# Shaping a nanobody against phosphoesterase HXTX

Phosphoesterase HXTX belongs to an enzyme family named for its paired histidine-X-threonine motifs. The site in question was a cleft lined by the strands carrying those motifs, with loops and helices around its rim.

Target sequence: MGTVTIGVSIAVPEPHGTLLQQRRAAFGDAAAHGIPTHVTLLPPTEVEAADLPAIEAHLIEVAESGRPFPMRLSGTGTFRPLSPVVYVRVAEGADACTWLQKQIRDGSGPVARELLFPYHPHVTVAHGIEEEAMDRAFESLADYEAEWPCMSFALYEQGEDAVWRKLRDFAFGAPVVPQPRKGRGERREKPQTTVS

Starting nanobody: QVQLQESGGGLVQAGGSLRLSCTTSGFIGSFSFMSWFRQAPGEEREFVGRISLIDGSTRYADSVKGRFTISRDNAKNTFYLQMNSLKTEDTAVYYCAANADLDWAQYWGQGTQVTVSS

In silico complex, binder last:
């Protein structure tokens, strides 16, 4: 078994996902066609294919510990000059994203890894293109707004064609609330009567 | 604009050595790792090795371990694949690839042919 490149992210839902992906491509970032619009929780990571079951089990546990949260995107930022990225800002939901990525990268878990930069949730809309095009991306999306309830994250694999394809969704759970030992009998839905 | 280009391929006799280069244009500091792959005719693309730009660690496919070494020139945007004790089975087009850390973009070179004659 060989290696595969994986990533974990929160998908930006429609219509915003497709709209931002198309805008990214239109600025000259042709890689956008193979990258679903997302907020990263685990950046591209090479793993052994044989480890995928353990990784998925870990992601199930992280998702079950998580809860739905409001996500809001608003306006633009850039990591230049440190990194050639223009992005749409996560205005609400950043603390939840930060918590999730810490759990996913847990030092004793199957995908423990260091980050090149401190974690900062964002939606990339231009990467490594001409500076004038980076400026256009920054300016033209400066008033962009989107919001949705975030209910899940997903595991992706990058194919040999550089296209990222979803392997699996991981829905947030509600905690199993300990039942009061006496939820006594107030659930009398409907009596069943059977007479032969 | 980020681009990668391989060079240094060619014809070499079995037992010989060859060094491939991968030159990047653009911000190398935005990549988290660089990889080498190869593809022989009619075969699937095969992982050769990787270097982390975070900690410098390397990893190699079993078929090349001990014979191939990946290194980088910190003063230049260049990565190397040193190939020693070459075998005819190493004949392939060799590709470098880079993965960003703040985005999921992957950049590939166009490939360079390595031919090992018996």
């Amino acid at each position: 078994m060989g290696t595969v490149t994986i990533g974990v992210s929160i998908a930006v839902p429609e219509p915003h996902g497709t709209l931002l992906q198309q805008r990214r491509a239109a600025f000259g970032d042709a890689a956008a066609h193979g990258i679903p619009t997302h907020v990263t929780l685990l950046p591209p990571t090479e793993v052994e294919a044989a480890d995928l079951p353990a990784i998925e089990a870990h992601l199930i546990e992280v998702a079950e510990s998580g809860r739905p949260f409001p996500m809001r995107l608003s306006g633009t930022g850039t990591f230049r000059p440190l990194s050639p990225v223009v992005y749409v800002r996560v205005a609400e939901g950043a603390d939840a994203c930060t918590w999730l990525q810490k759990q996913i990268r847990d030092g004793s878990g199957p995908v423990a890894r260091e980050l090149l930069f401190p974690y900062h949730p964002h939606v990339t809309v231009a990467h490594g293109i001409e500076e004038e095009a980076m400026d256009r991306a920054f300016e033209s999306l400066a008033d962009y707004e989107a919001e949705w309830p975030c209910m899940s994250f997903a595991l992706y694999e990058q194919g040999e064609d550089a296209v990222w394809r979803k392997l699996r969704d991981f829905a947030f759970g509600a905690p199993v609330v300990p039942q009061p030992r006496k939820g006594r009998g107030e659930r009398r839905e409907k009596p069943q009567t059977t007479v032969s | 604009q980020v681009q990668l280009q391989e060079s240094g391929g060619g014809l070499v006799q079995a037992g010989g050595s060859l060094r491939l280069s991968c030159t990047t244009s653009g911000f190398i500091g935005s990549f988290s790792f660089m990889s080498w792959f190869r593809q022989a005719p009619g075969e699937e693309r095969e992982f050769v090795g990787r270097i982390s730009l975070i900690d410098g660690s390397t990893r190699y496919a079993d078929s090349v371990k001990g014979r191939f070494t990946i290194s980088r020139d910190n003063a230049k945007n260049t990565f190397y694949l040193q190939m020693n004790s070459l075998k005819t089975e190493d004949t392939a087009v060799y590709y470098c690839a880079a993965n960003a850390d703040l985005d999921w973009a992957q950049y590939w070179g166009q490939g360079t042919q390595v031919t090992v004659s018996s």

All structures and outcomes here came from model predictions, not experiments. Residues are numbered sequentially along each chain, not by an antibody scheme. Each design was made from, and compared with, the best one so far, called the template.

## CDR3 in the cleft

The first design changed D to W at position 101, W to S at position 104 and A to S at position 105. It was predicted to bind far more weakly. The binder's W104 had nestled among target residues including V8, H38, Y156 and W164, hydrogen bonding to H38 and T40, while its D101 formed a salt bridge with target R113. The variant could not be placed reliably. Removing the large ring probably left a hollow, though no single substitution could be blamed.

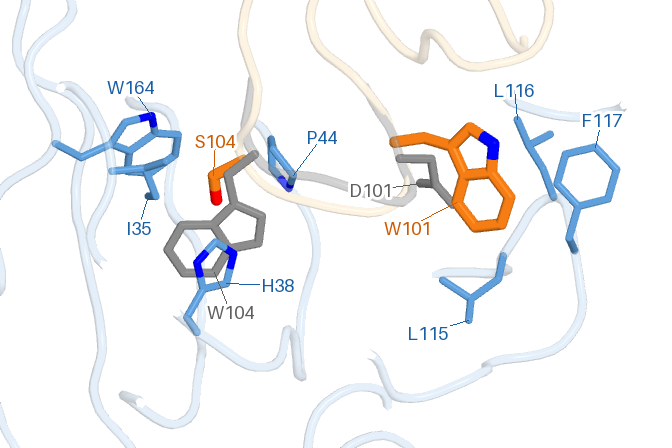
W to S at position 104 and D to W at position 101, with old side chains gray, new ones orange and target residues, including H38, L116 and W164, blue. Throughout, dashed lines are the polar contacts of just the one model drawn; some don't hold up in repeat predictions, and the text doesn't count them.

## CDR1 and CDR2 on the rim

The next design combined F to L at position 33, S to F at position 52 and L to I at position 53. The modelled interaction got stronger, and this became the template. Position 33 let go of target P44, the new F52 brushed target E46, and I53 settled against target L116. That hydrophobic contact may have helped, but the effects could not be separated.

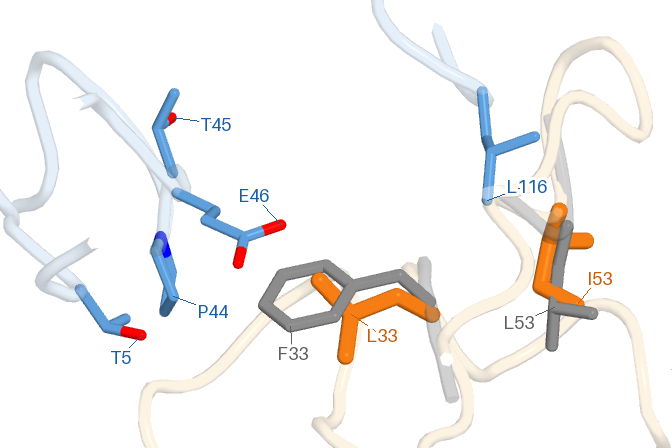
F to L at position 33 and L to I at position 53, near target P44, E46 and L116.

## Around the target's F79 and F117

Changing L to F at position 102, in CDR3, was predicted to be strongly deleterious. Leucine had rested against target F79 and F117. Phenylalanine kept these neighbors and reached L82 and S83 too, but the binder's D103 lost its hydrogen bond to target T124. The larger ring may have shifted the loop.

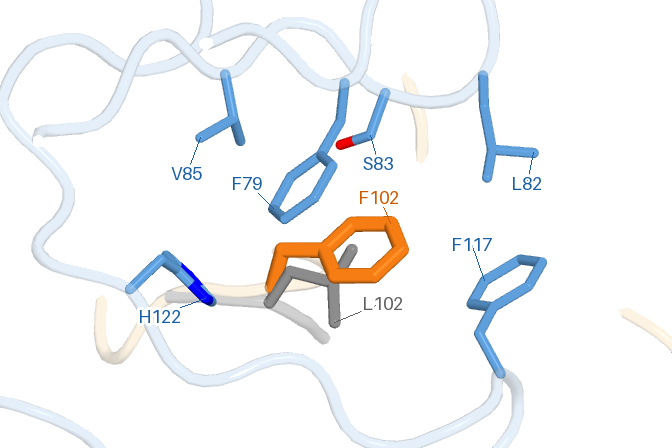
L to F at position 102, among target F79, L82, S83 and F117.

A CDR1 design changed G to S at position 29, F to I at position 31 and M to I at position 34. It was expected to be a much weaker binder. S29 gained a hydrogen bond to the backbone of target L82, while positions 31 and 34 still had little or no contact. Elsewhere, the binder lost hydrogen bonds from V2 to target G128 and from D103 to target T124. The substitutions may have reshaped CDR1 and altered how the nanobody sat.

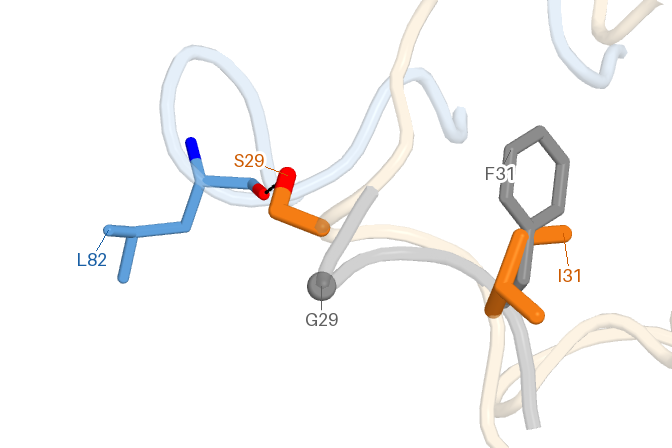
G to S at position 29 and F to I at position 31, with target L82.

## Along CDR3

With D to S at position 101, the modelled interaction got weaker. Aspartate had lain against target L116 and F117, which the shorter serine only grazed. The salt bridge to target R113 was already absent in this template, so lost packing was the more direct explanation.

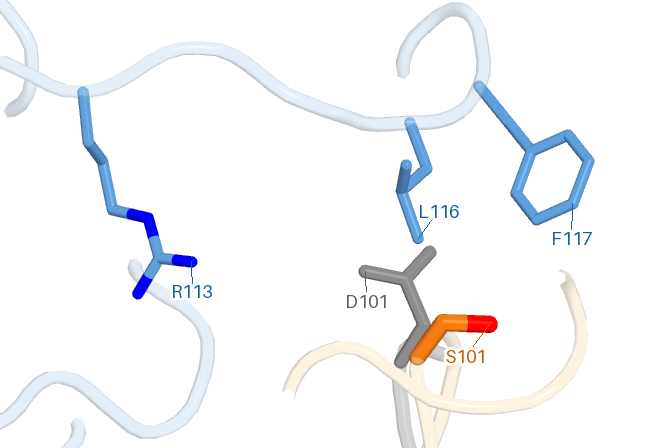
D to S at position 101, beside target R113, L116 and F117.

The design carrying Y to D at position 107 was predicted to bind much more weakly. Aspartate still touched and hydrogen bonded to target H127, but lacked tyrosine's bond to that residue's backbone. The backbone bond between binder V2 and target G128 also disappeared, suggesting that tyrosine's reach helped secure this edge.

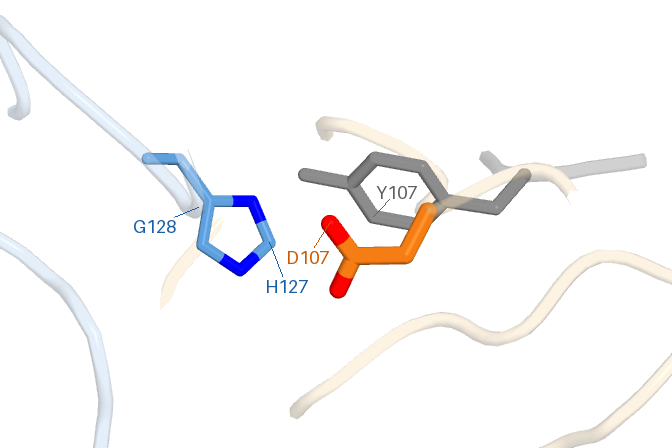
Y to D at position 107, beside target H127 and G128.

Next came F to L at position 27, L to P at position 102 and Q to R at position 106. Together they were predicted to be highly deleterious, and no dependable binding arrangement emerged. The binder's F27 and Q106 had made only glancing contacts, whereas the L102 backbone hydrogen bonded to target H122. Proline has no amide hydrogen and restricts backbone shape, making it a plausible but unproven cause.

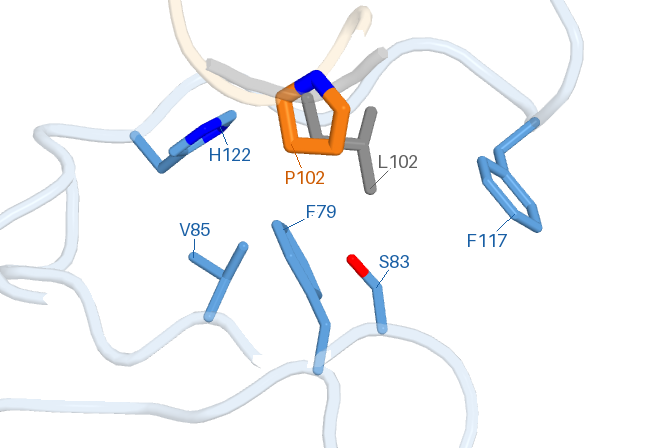
L to P at position 102, with target F79, F117 and H122.

Substituting N to T at position 99 gave what was expected to be a stronger binder, and it became the template. Asparagine had only skimmed target P44 and Q158; threonine packed against the proline and hydrogen bonded to the glutamine. Its methyl and hydroxyl groups seemed well matched to this partly nonpolar, partly polar spot.

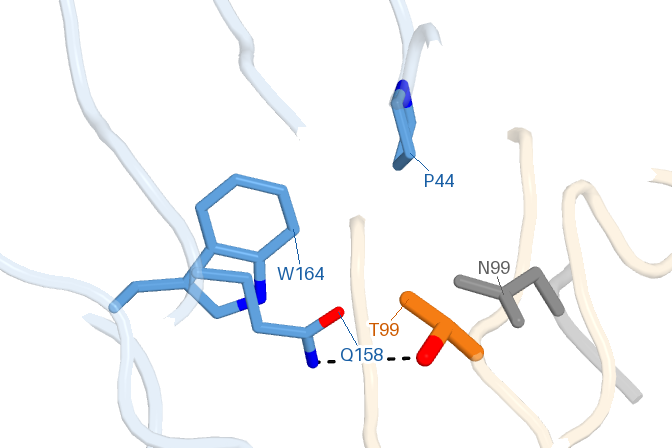
N to T at position 99, near target P44, Q158 and W164.

After A to I at position 100, the modelled interaction became far weaker. Isoleucine pressed against target H127, which alanine had hardly reached, but the binder's T99 lost its hydrogen bond to target Q158. The branched side chain may have made room for itself at its neighbor's expense.

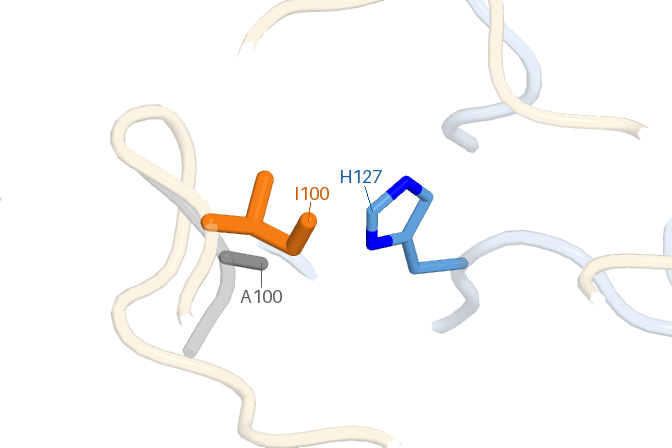
A to I at position 100, beside target H127.

L to F at position 102 was then tried on the template containing T99, and was predicted to be neutral. The ring kept leucine's contacts with target F79, F117 and H122 and added S83 and V85, while the binder's D103 lost contact with target H127. Gains and losses may have cancelled. The contrast with the earlier attempt suggested that tolerance for bulk here depended on the rest of the loop. Leucine stayed.

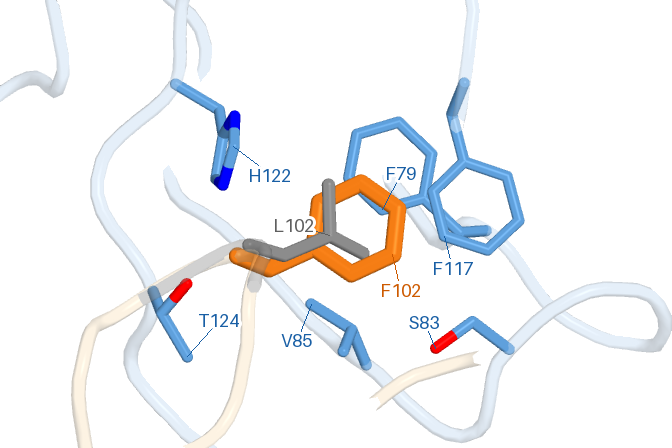
L to F at position 102, among target F79, V85, F117 and H122.

## The rim loops and the target's R24

Changing S to I at position 32 was predicted to weaken binding sharply. Isoleucine kept serine's contact with target P44 and extended to L116. However, the binder's L33 came away from target T5, and its framework residues F37 and F47 left target E160. Extra bulk may have tilted the nanobody.

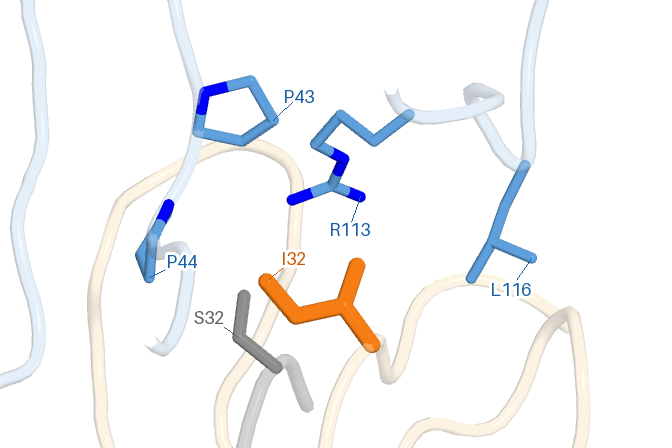
S to I at position 32, near target P43, P44 and L116.

Another design combined L to F at position 33, D to G at position 103 and A to K at position 105. It was expected to be a far weaker binder, and its placement was uncertain. The binder's D103 had formed a salt bridge with target R24, and A105 had sat close to that arginine. Removing a negative charge while adding a positive one probably suited this corner poorly, although the substitutions were not tested apart.

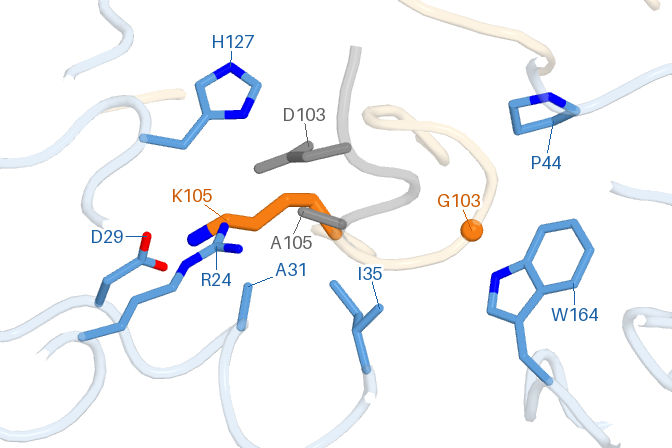
D to G at position 103 and A to K at position 105, overlaid on the template's pose near target R24, D29 and H127.

With S to L at position 30, predicted binding was essentially unchanged, and the template was kept. Serine had made only faint contact with target F117, while leucine lay against S83, P84 and F117. Added hydrophobic contact alone apparently offered little here.

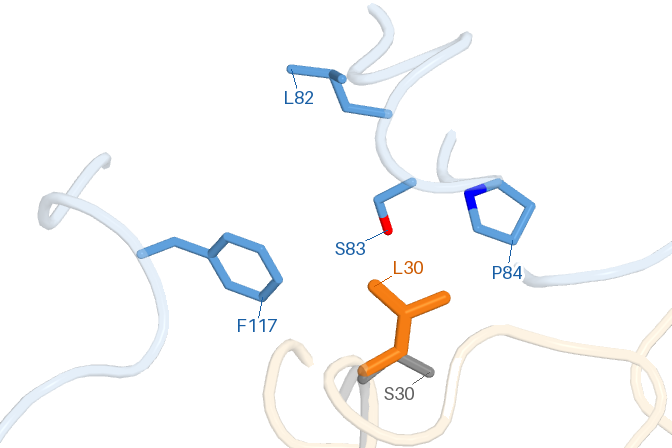
S to L at position 30, beside target S83, P84 and F117.

In CDR2, F to N at position 52 was predicted to be deleterious. In this template, phenylalanine lay across target P44, T45 and E46, whereas asparagine made no lasting contact. A broad ring seemed to cover this stretch better than a short polar amide.

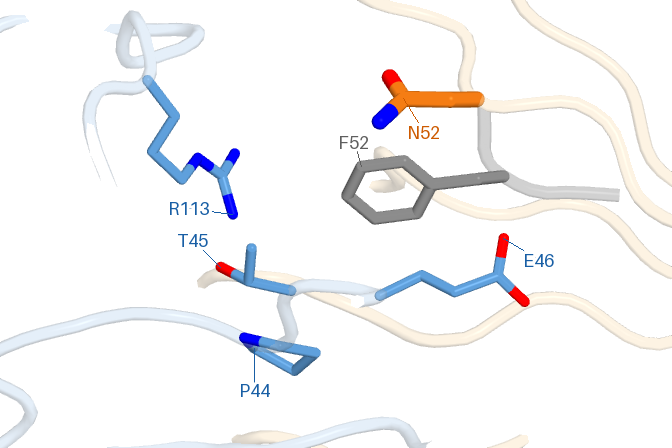
F to N at position 52, near target P44, T45 and E46.

The substitution D to N at position 103 made the modelled interaction much weaker. Asparagine, nearly the same shape as aspartate, preserved the contacts with target T124 and H127 but lost the salt bridge to R24. This pointed to the negative charge as the important feature.

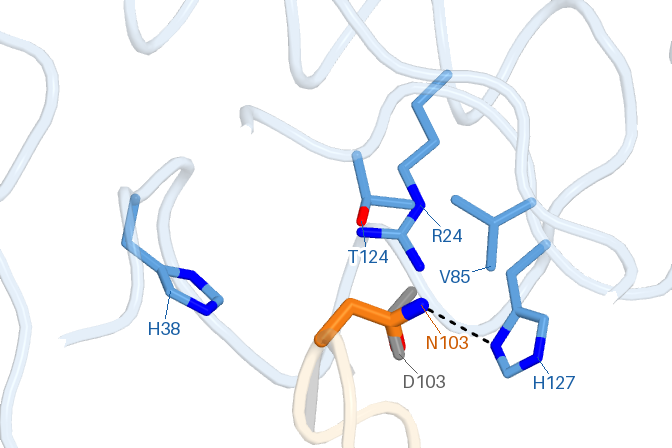
D to N at position 103, with target R24, T124 and H127.

The design with S to W at position 30 was predicted to bind more tightly and became the template. Tryptophan lay against target S83 and P84, as leucine had, but also hydrogen bonded to the backbone of target L82. A flat ring bearing a hydrogen bond donor may explain the difference, perhaps helped by new bonds from the binder's R50 and S57 to target T3 and E46, respectively.

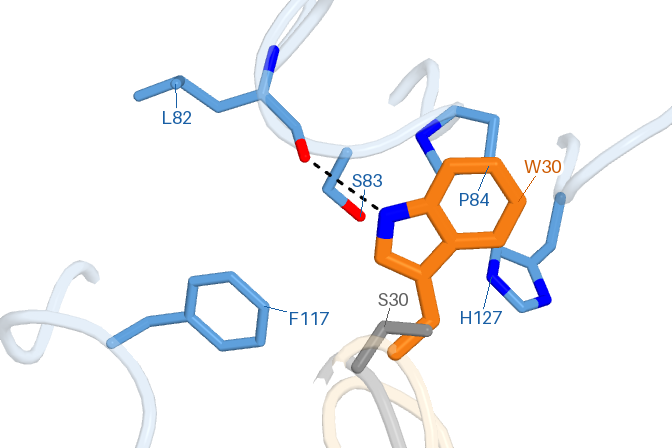
S to W at position 30, beside target L82, S83 and P84.

## The whole interface

The best design carried W30, L33, F52, I53 and T99, and was expected to be a far stronger binder than the starting nanobody. Its interface was modelled with confidence.

Final sequence: QVQLQESGGGLVQAGGSLRLSCTTSGFIGWFSLMSWFRQAPGEEREFVGRIFIIDGSTRYADSVKGRFTISRDNAKNTFYLQMNSLKTEDTAVYYCAATADLDWAQYWGQGTQVTVSS

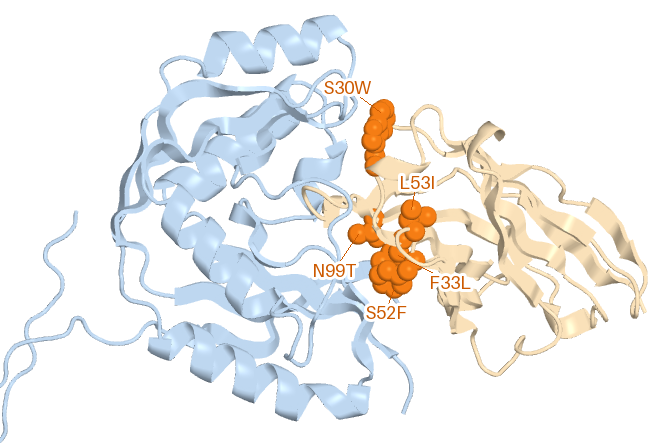
The final complex, with the target pale blue, the binder pale orange and side chains that differ from the start as orange spheres.

The predictions favored a binder whose CDR3 filled the cleft: tryptophan at 104 deep inside (though it was never changed alone), a negative charge at 103 facing target R24, and leucine at 102 against target F79 and F117. Around this core they preferred aspartate at 101, threonine at 99 near target Q158, and tyrosine at 107 against target H127. On the rim they favored aromatic side chains, with phenylalanine at 52 and a hydrogen bonding tryptophan at 30.

They argued against neutralizing position 103, shortening the side chains at 52, 101 or 107, and putting bulky isoleucine at 32 or 100. Phenylalanine at 102 was neutral at best. A new local contact often came with losses elsewhere, so the predictions favored additions that left the core of CDR3 seated in the cleft.